A tryptophan with arginines on either side marks this site on a methyltransferase domain-containing protein from Microvirga. The binder is a nanobody, and residues are numbered sequentially along each chain, not by an antibody scheme.

Target: MLCFYDLSDEERCRRTASALMAGRTLLERWQALEAEGQNRWARRAQRAADWFIDANITRVLDLGCGTMTLERSLPTFIRYLPSDVVRRDDRTIVCDLNCDLPPKVEADGVACLGLLEYLLDPQQVLTELAGRHRVCVLSYNTTNTLPNLTIRRSHAWFNDFSQFDLERLFERAGWSVDRAERFGPTQMLWLLRTLPH

Starting nanobody: QVQLQESGGGSVQAGGSLKLSCAASGRTFSISYMGWFRQAPGQDREFVATIYKDGSAYYADSVKGRFTISRDNAKNTGYLQMNSLKPEDTAVYYCAAARRPGGDEIDFYDYWGQGTQVTVSS

Predicted starting complex, target first:
Amino acid sequence: MLCFYDLSDEERCRRTASALMAGRTLLERWQALEAEGQNRWARRAQRAADWFIDANITRVLDLGCGTMTLERSLPTFIRYLPSDVVRRDDRTIVCDLNCDLPPKVEADGVACLGLLEYLLDPQQVLTELAGRHRVCVLSYNTTNTLPNLTIRRSHAWFNDFSQFDLERLFERAGWSVDRAERFGPTQMLWLLRTLPH
Amino acid sequence: QVQLQESGGGSVQAGGSLKLSCAASGRTFSISYMGWFRQAPGQDREFVATIYKDGSAYYADSVKGRFTISRDNAKNTGYLQMNSLKPEDTAVYYCAAARRPGGDEIDFYDYWGQGTQVTVSS
Repeated sequence: MLCFYDLSDEERCRRTASALMAGRTLLERWQALEAEGQNRWARRAQRAADWFIDANITRVLDLGCGTMTLERSLPTFIRYLPSDVVRRDDRTIVCDLNCDLPPKVEADGVACLGLLEYLLDPQQVLTELAGRHRVCVLSYNTTNTLPNLTIRRSHAWFNDFSQFDLERLFERAGWSVDRAERFGPTQMLWLLRTLPH
Repeated sequence: QVQLQESGGGSVQAGGSLKLSCAASGRTFSISYMGWFRQAPGQDREFVATIYKDGSAYYADSVKGRFTISRDNAKNTGYLQMNSLKPEDTAVYYCAAARRPGGDEIDFYDYWGQGTQVTVSS
């Protein structure tokens, strides 16, 4: 099975544009994830785990869990709840965030690592999450460091936020920024907390 | 599916310069980042620099201003120009290539060369 990144830049852009026009998740991006190799975001996952620990989180919903790299970084006292558009194992809460509301589960933390770029309406998703979870750890490849739209579409990304615009989106969705740090050459990582209701 | 071959290593006096090359072959259209890591004896492999296909470059703080990374997409070749070399730059330098963004961590790089020795004498 060919993975998404075995396709040319042009073909990847074409598929992204087609999915955007149809208003649907680009499922083929995710269905061959194991065929892309098991390249893992171990350092990002560890930083997220450290932030959940610091925030005294005991249950984490991992949206877009992929190969579950975050679980491997969490201590055993934090209960892990995986969700993905693809069933990864028997525990996976299958959810397409471009078609449905987020899973309605009890978790004090939620992880959105490598997720928002693929959403049609990230503000709506974050708004729904703010109603159920008090802490979010989130990553995003901002236009501040990766502004070229053709390159962004070649990575299956549906949206194009600067750090500034994205932080305003967080606030509109009911999240305050507690921490923000650059993570590698293109990503930002945020620790978000719900605003008082 | 992608093979990388470094060249240009060698010995130089402190303050000198070297230029490393990395030739890629195979499915080279899949390469987003070409980068360099280095490993001194007894140390972990550390990030040096990486360059995206649009020419955007990112450097470790220890080499900023002294090293310049570039790439020639038509030749599928990356380059690392190393100026004002110091004895602490002595290491095996590894070329690496990645399909995805992420850029400065070892686990983002899908393909690796065999390494080329750089020795800077005082």

The structures and binding effects described here are plausible, but all are computed and none is measured. At the start, the binder's CDR3 covers that tryptophan, target Trp41, while CDR2 lies against target Leu146 and Ile151, and CDR1 reaches the region around target Asp6. Each design mutates the running best.

## Design 1: Y52L and P101Q

Binder Tyr52 rests on target Leu146 and Ile151 and hydrogen-bonds to His155, while Pro101 in CDR3 lies against target His155 and Trp157. My guess is that the pair strengthens predicted binding, and it becomes the running best. Leu52 keeps both hydrophobic partners. Gln101 meets target Trp41 and Trp157 and hydrogen-bonds to Asn141 and Thr186. Those bonds may help, but neither mutation can be credited alone.

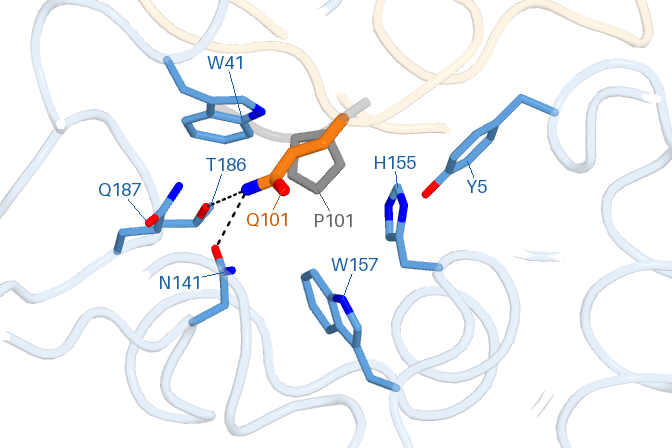
P101Q, with the old side chain gray, the new one orange, and target residues including Trp41, Asn141 and Trp157 blue. Throughout, dashed lines are the polar contacts of just the one model drawn; some don't hold up in repeat predictions, and the text doesn't count them.

## Design 2: F29T and G103R

Phe29 in CDR1 leans on target Ser8, and Gly103 in CDR3 grazes target Pro185. The call on predicted binding is strongly unfavorable. No reliable pose emerges. Arginine may crowd the loop, though either mutation could be responsible.

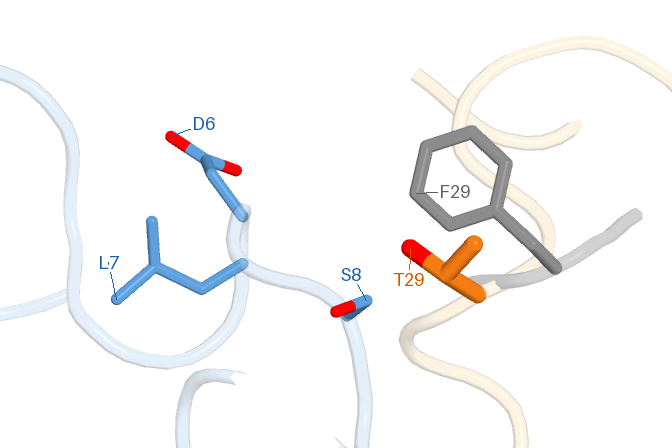
F29T beside target Asp6, Leu7 and Ser8.

## Design 3: E105D

Glu105 in CDR3 lies along target Arg43 and forms a salt bridge with it. The computed verdict on shortening it is a large loss. The binder cannot be placed with confidence. Aspartate keeps the charge, so reach probably matters.

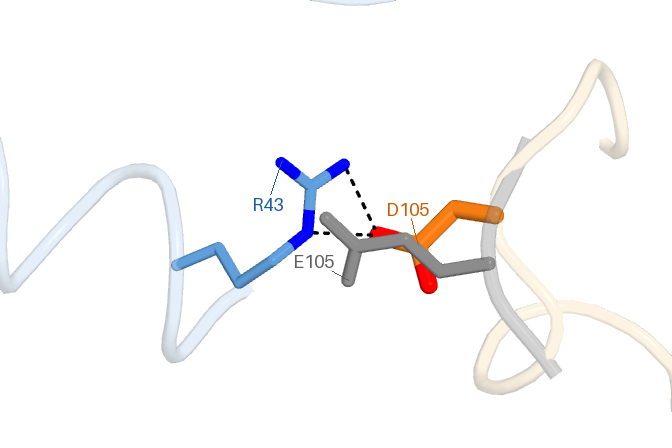
E105D beside target Arg43.

## Design 4: G103E and Y109Q

In CDR3, Gly103 just brushes target Pro185, and Tyr109 has no consistent partner. There is reason to expect much weaker binding from these mutations. The pose is uncertain, so I cannot separate the cost of losing glycine from any support the tyrosine gives the loop.

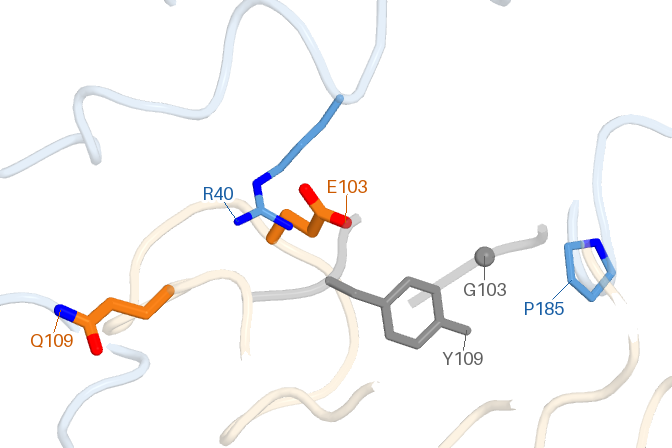
G103E and Y109Q laid onto the earlier pose, with target Arg40 and Pro185.

## Design 5: F29D

Binder Phe29, which rests against target Ser8, becomes aspartate. I expect this to strengthen binding, and it is carried forward. Asp29 only skims target Ser8 and Asp9, so the contacts do not explain the gain, particularly beside another acid.

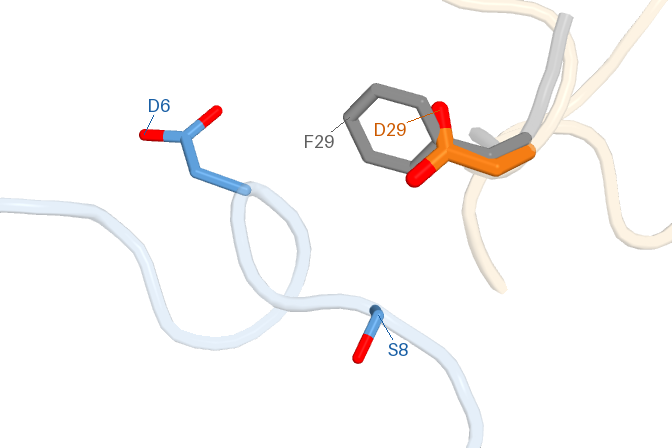
F29D with target Asp6 and Ser8.

## Design 6: R99I

Arg99 in CDR3 lies against target Tyr5 and pairs with target Asp6. For modelled binding, the call is heavily against isoleucine. No dependable pose remains, plausibly because a hydrocarbon side chain cannot replace the salt bridge.

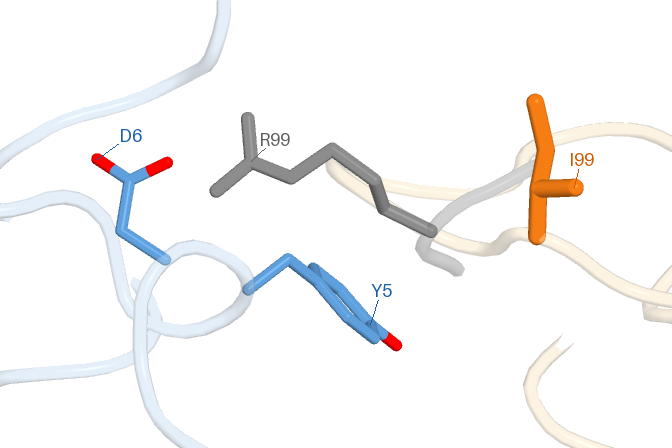
R99I with target Tyr5 and Asp6.

## Design 7: D29V

Binder Asp29, in light contact with target Ser8 and Asp9, becomes valine. The predicted verdict is a loss. Val29 finds no steady partner, and binder Arg27 loses its hydrogen bond to the backbone of target Asp6. Position 29 may act by shaping CDR1.

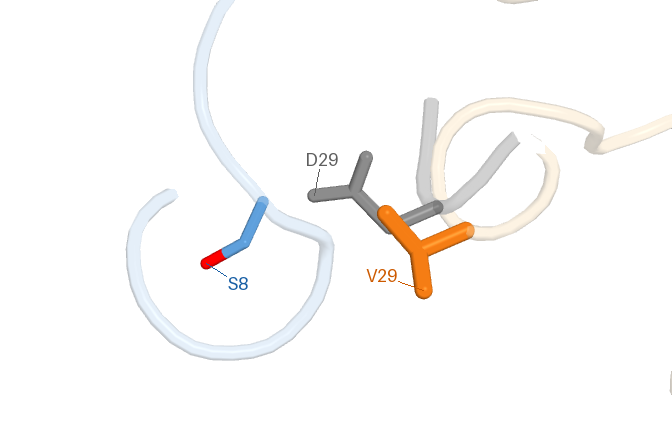
D29V near target Ser8.

## Design 8: Y33P and G103A

Tyr33 in CDR1 lightly contacts target Leu146, His155 and Thr186, as binder Gly103 does target Pro185. There are grounds to expect far weaker binding. The model offers no trustworthy pose. Proline may distort the strand, but every design replacing Gly103 has also fared badly, always alongside another mutation.

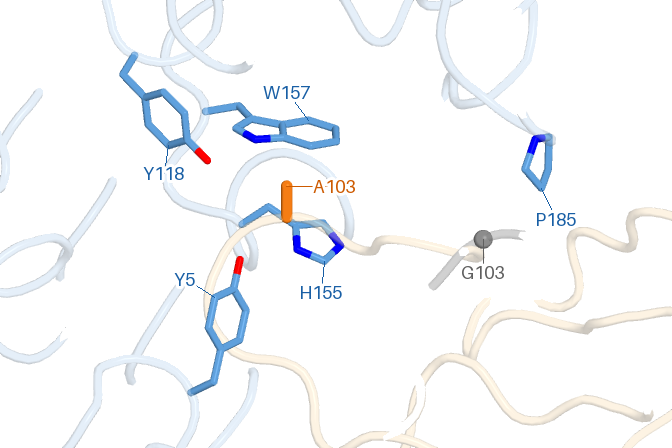
G103A laid onto the earlier pose, with target residues including His155, Trp157 and Pro185.

## Design 9: L52V

Leu52 in CDR2 sits on target Leu146 and Ile151. My prediction is that valine greatly weakens binding. The binder's placement becomes unreliable. Tyrosine and leucine both reach this hydrophobic patch, and valine is probably too short.

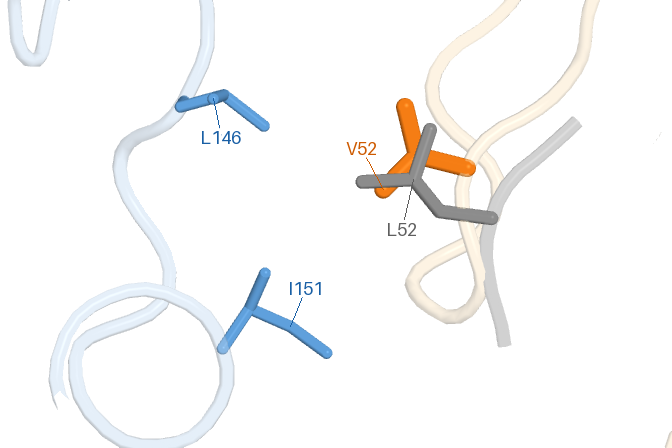
L52V with target Leu146 and Ile151.

## Design 10: E105D

This mutation returns, now with Asp29 in the binder, where Glu105 still packs and pairs with target Arg43. The computed call is unfavorable. This time there is a pose to inspect: Asp105 keeps the salt bridge but loses the packing, suggesting that glutamate's extra methylene is useful.

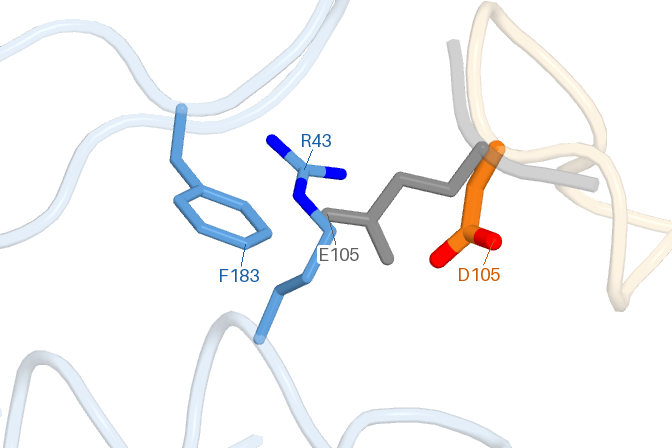
E105D with target Arg43 and Phe183.

## Design 11: D104Y

Asp104 in CDR3 also pairs with target Arg43, and it rests on target Pro185. The modelled verdict on tyrosine is a large loss. No convincing pose forms. The ring removes a complementary charge and may also be too bulky.

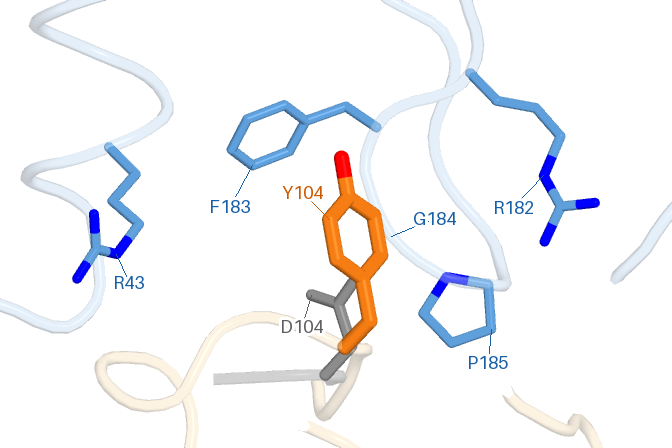
D104Y among target residues including Arg43, Phe183 and Pro185.

## Design 12: K53N

Lys53 in CDR2 lies against target Asp9 in a salt bridge. There is reason to expect that asparagine makes binding much weaker. The pose is unresolved, and I suspect the short, neutral amide cannot hold this acidic edge of the site.

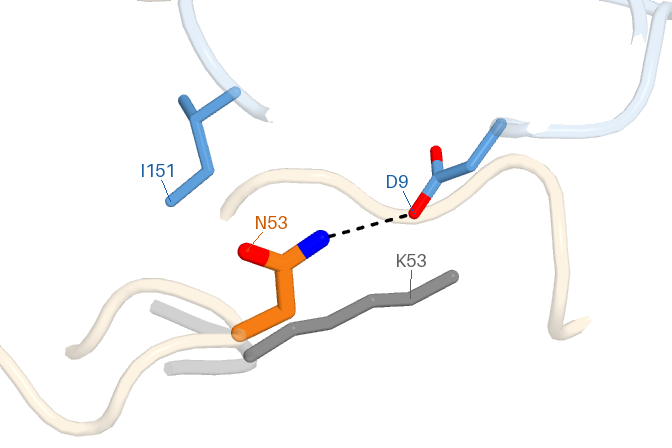
K53N with target Asp9 and Ile151.

## Design 13: R100P

Arg100 in CDR3 contacts target Tyr5 and pairs with Glu36, but also presses against the like-charged target Arg40. My guess from the model is that proline sharply weakens binding. No credible pose survives, perhaps because proline restricts the backbone and removes its amide hydrogen.

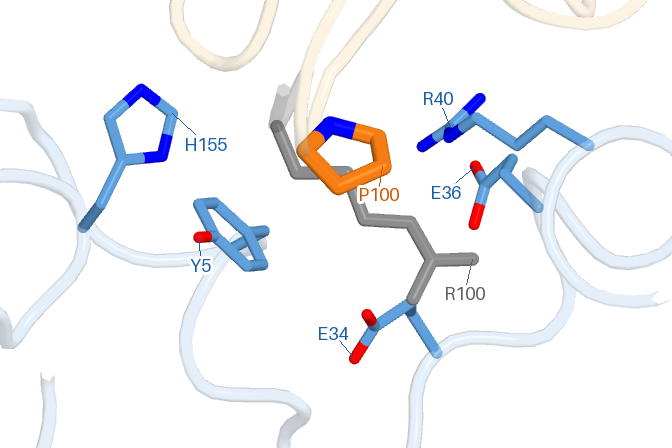
R100P with target residues including Tyr5, Glu36 and Arg40.

## Design 14: R100G

The same binder arginine, drawn to target Glu36 yet close to target Arg40, now loses its side chain entirely. The call on predicted binding is favorable, and this becomes the running best. Gly100 only grazes target Tyr5 and His155, while binder Asp107 gains a backbone hydrogen bond to target Arg40. Relief of repulsion may help, but proline removed the charge too, so backbone freedom probably matters.

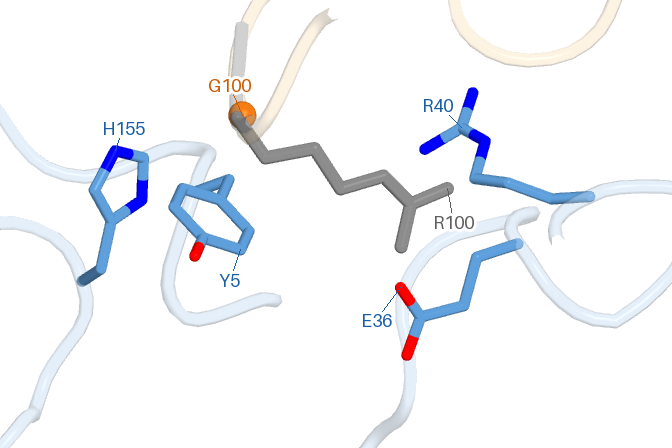
R100G with target Tyr5, Glu36, Arg40 and His155.

## Design 15: G100Y

Binder Gly100, scarcely in contact with target Tyr5 and His155, becomes tyrosine. The computed verdict is a large loss. The ring meets target Tyr5, Glu36 and Arg40, but binder Lys53 loses its packing against target Asp9, as does binder Gln101 against target His155. Bulk here may disturb the fit elsewhere.

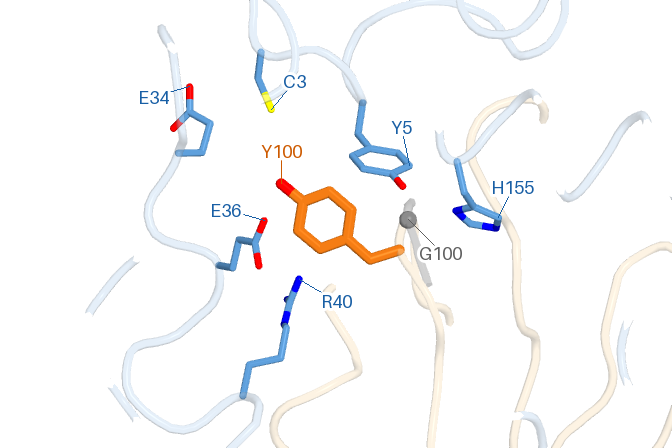
G100Y among target residues including Tyr5, Glu36 and Arg40.

## Design 16: F108V

Phe108 in CDR3 covers target Arg40 and Trp41. There is reason to expect stronger binding with valine, and the mutation is kept. Val108 still touches Trp41 and makes a backbone hydrogen bond to Arg40. Binder Glu105 gains contact with Trp41 while losing its salt bridge to target Arg43. Binder Arg99 hydrogen-bonds to the backbone of target Ala35, though it also nears Arg40. The smaller side chain seems to let the loop settle closer.

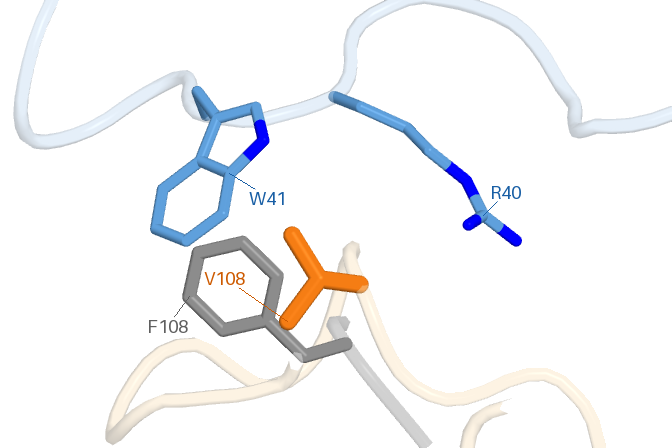
F108V with target Arg40 and Trp41.

## Design 17: R99H

Binder Arg99 now holds target Asp6 and the Ala35 backbone, despite target Arg40 nearby. I expect histidine to weaken binding greatly. His99 makes no lasting contact and the binder adopts a different pose, probably because histidine is shorter and mostly uncharged.

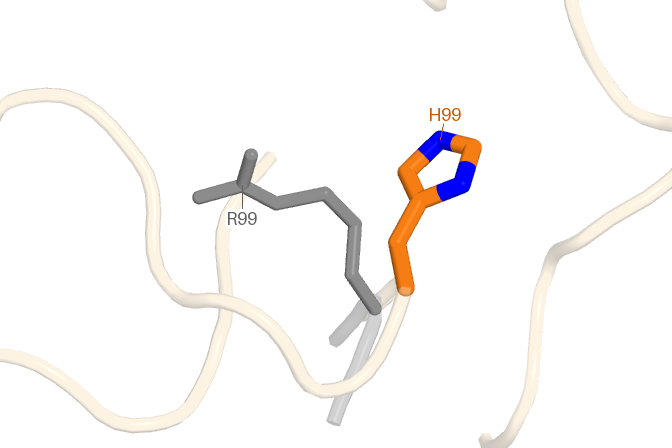
R99H with the old binder laid onto the new pose, and no target residue near enough to draw.

## Design 18: E105G

Binder Glu105 lies against target Trp41 and Arg43 and hydrogen-bonds to the backbone of Ala42, Arg43 and Arg44. The predicted call on glycine is strongly unfavorable. The pose changes, and Gly105 merely brushes target Arg40 and Trp41. The carboxylate probably caps the start of a target helix, which glycine cannot do and aspartate might do less well.

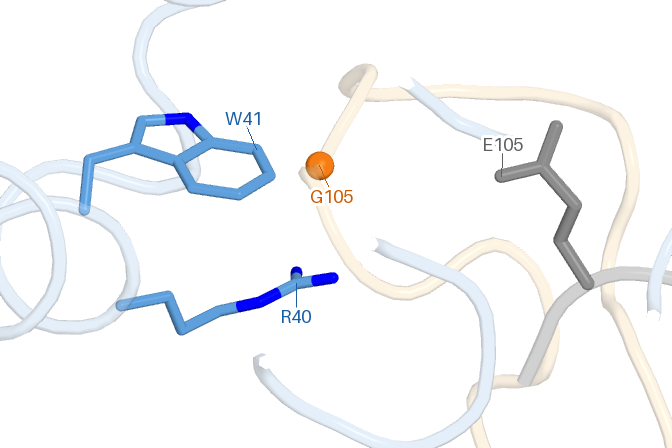
E105G with the old binder laid onto the new pose, beside target Arg40 and Trp41.

## What this target wants

The best overall is design 16, which carries F29D, Y52L, R100G, P101Q and F108V. It is predicted to bind far better than the start, with a confidently modelled interface.

Final nanobody: QVQLQESGGGSVQAGGSLKLSCAASGRTDSISYMGWFRQAPGQDREFVATILKDGSAYYADSVKGRFTISRDNAKNTGYLQMNSLKPEDTAVYYCAAARGQGGDEIDVYDYWGQGTQVTVSS

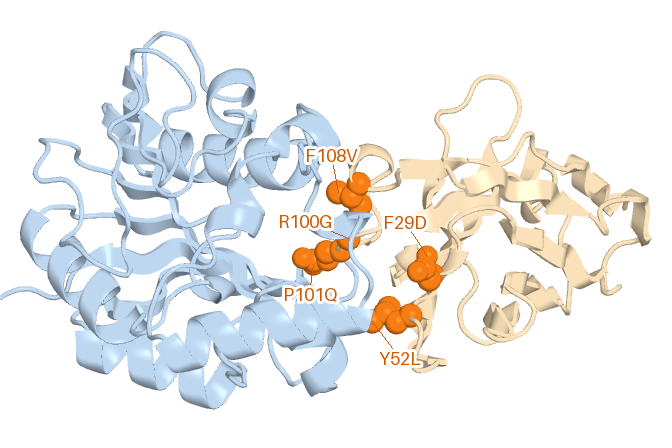
The final complex, with the target pale blue, the binder pale orange, and side chains that differ from the start as orange spheres.

The predictions favor an acidic CDR3 against the target's basic stretch from Arg40 to Arg44. Binder Asp104 pairs with target Arg43 and binder Asp110 with target Arg40, while binder Glu105 and Asp107 hydrogen-bond to the target backbone. Close approach appears to matter more than bulk, with glycine favored at binder position 100 and valine at 108. Binder Gln101, introduced together with Leu52, contacts both target tryptophans, Trp41 and Trp157.

On the acidic side, the predictions favor long, positive side chains: binder Arg99 for target Asp6 and binder Lys53 for target Asp9. Binder position 52 needs enough hydrophobic reach for target Leu146 and Ile151. At 29, aspartate is preferred to phenylalanine or valine for reasons that remain unclear.

The predictions argue against shortening binder residues 52 or 105, removing the charges at 53, 99 or 104, and putting proline or tyrosine at 100. Keeping Gly103 is prudent, although it is never tested alone.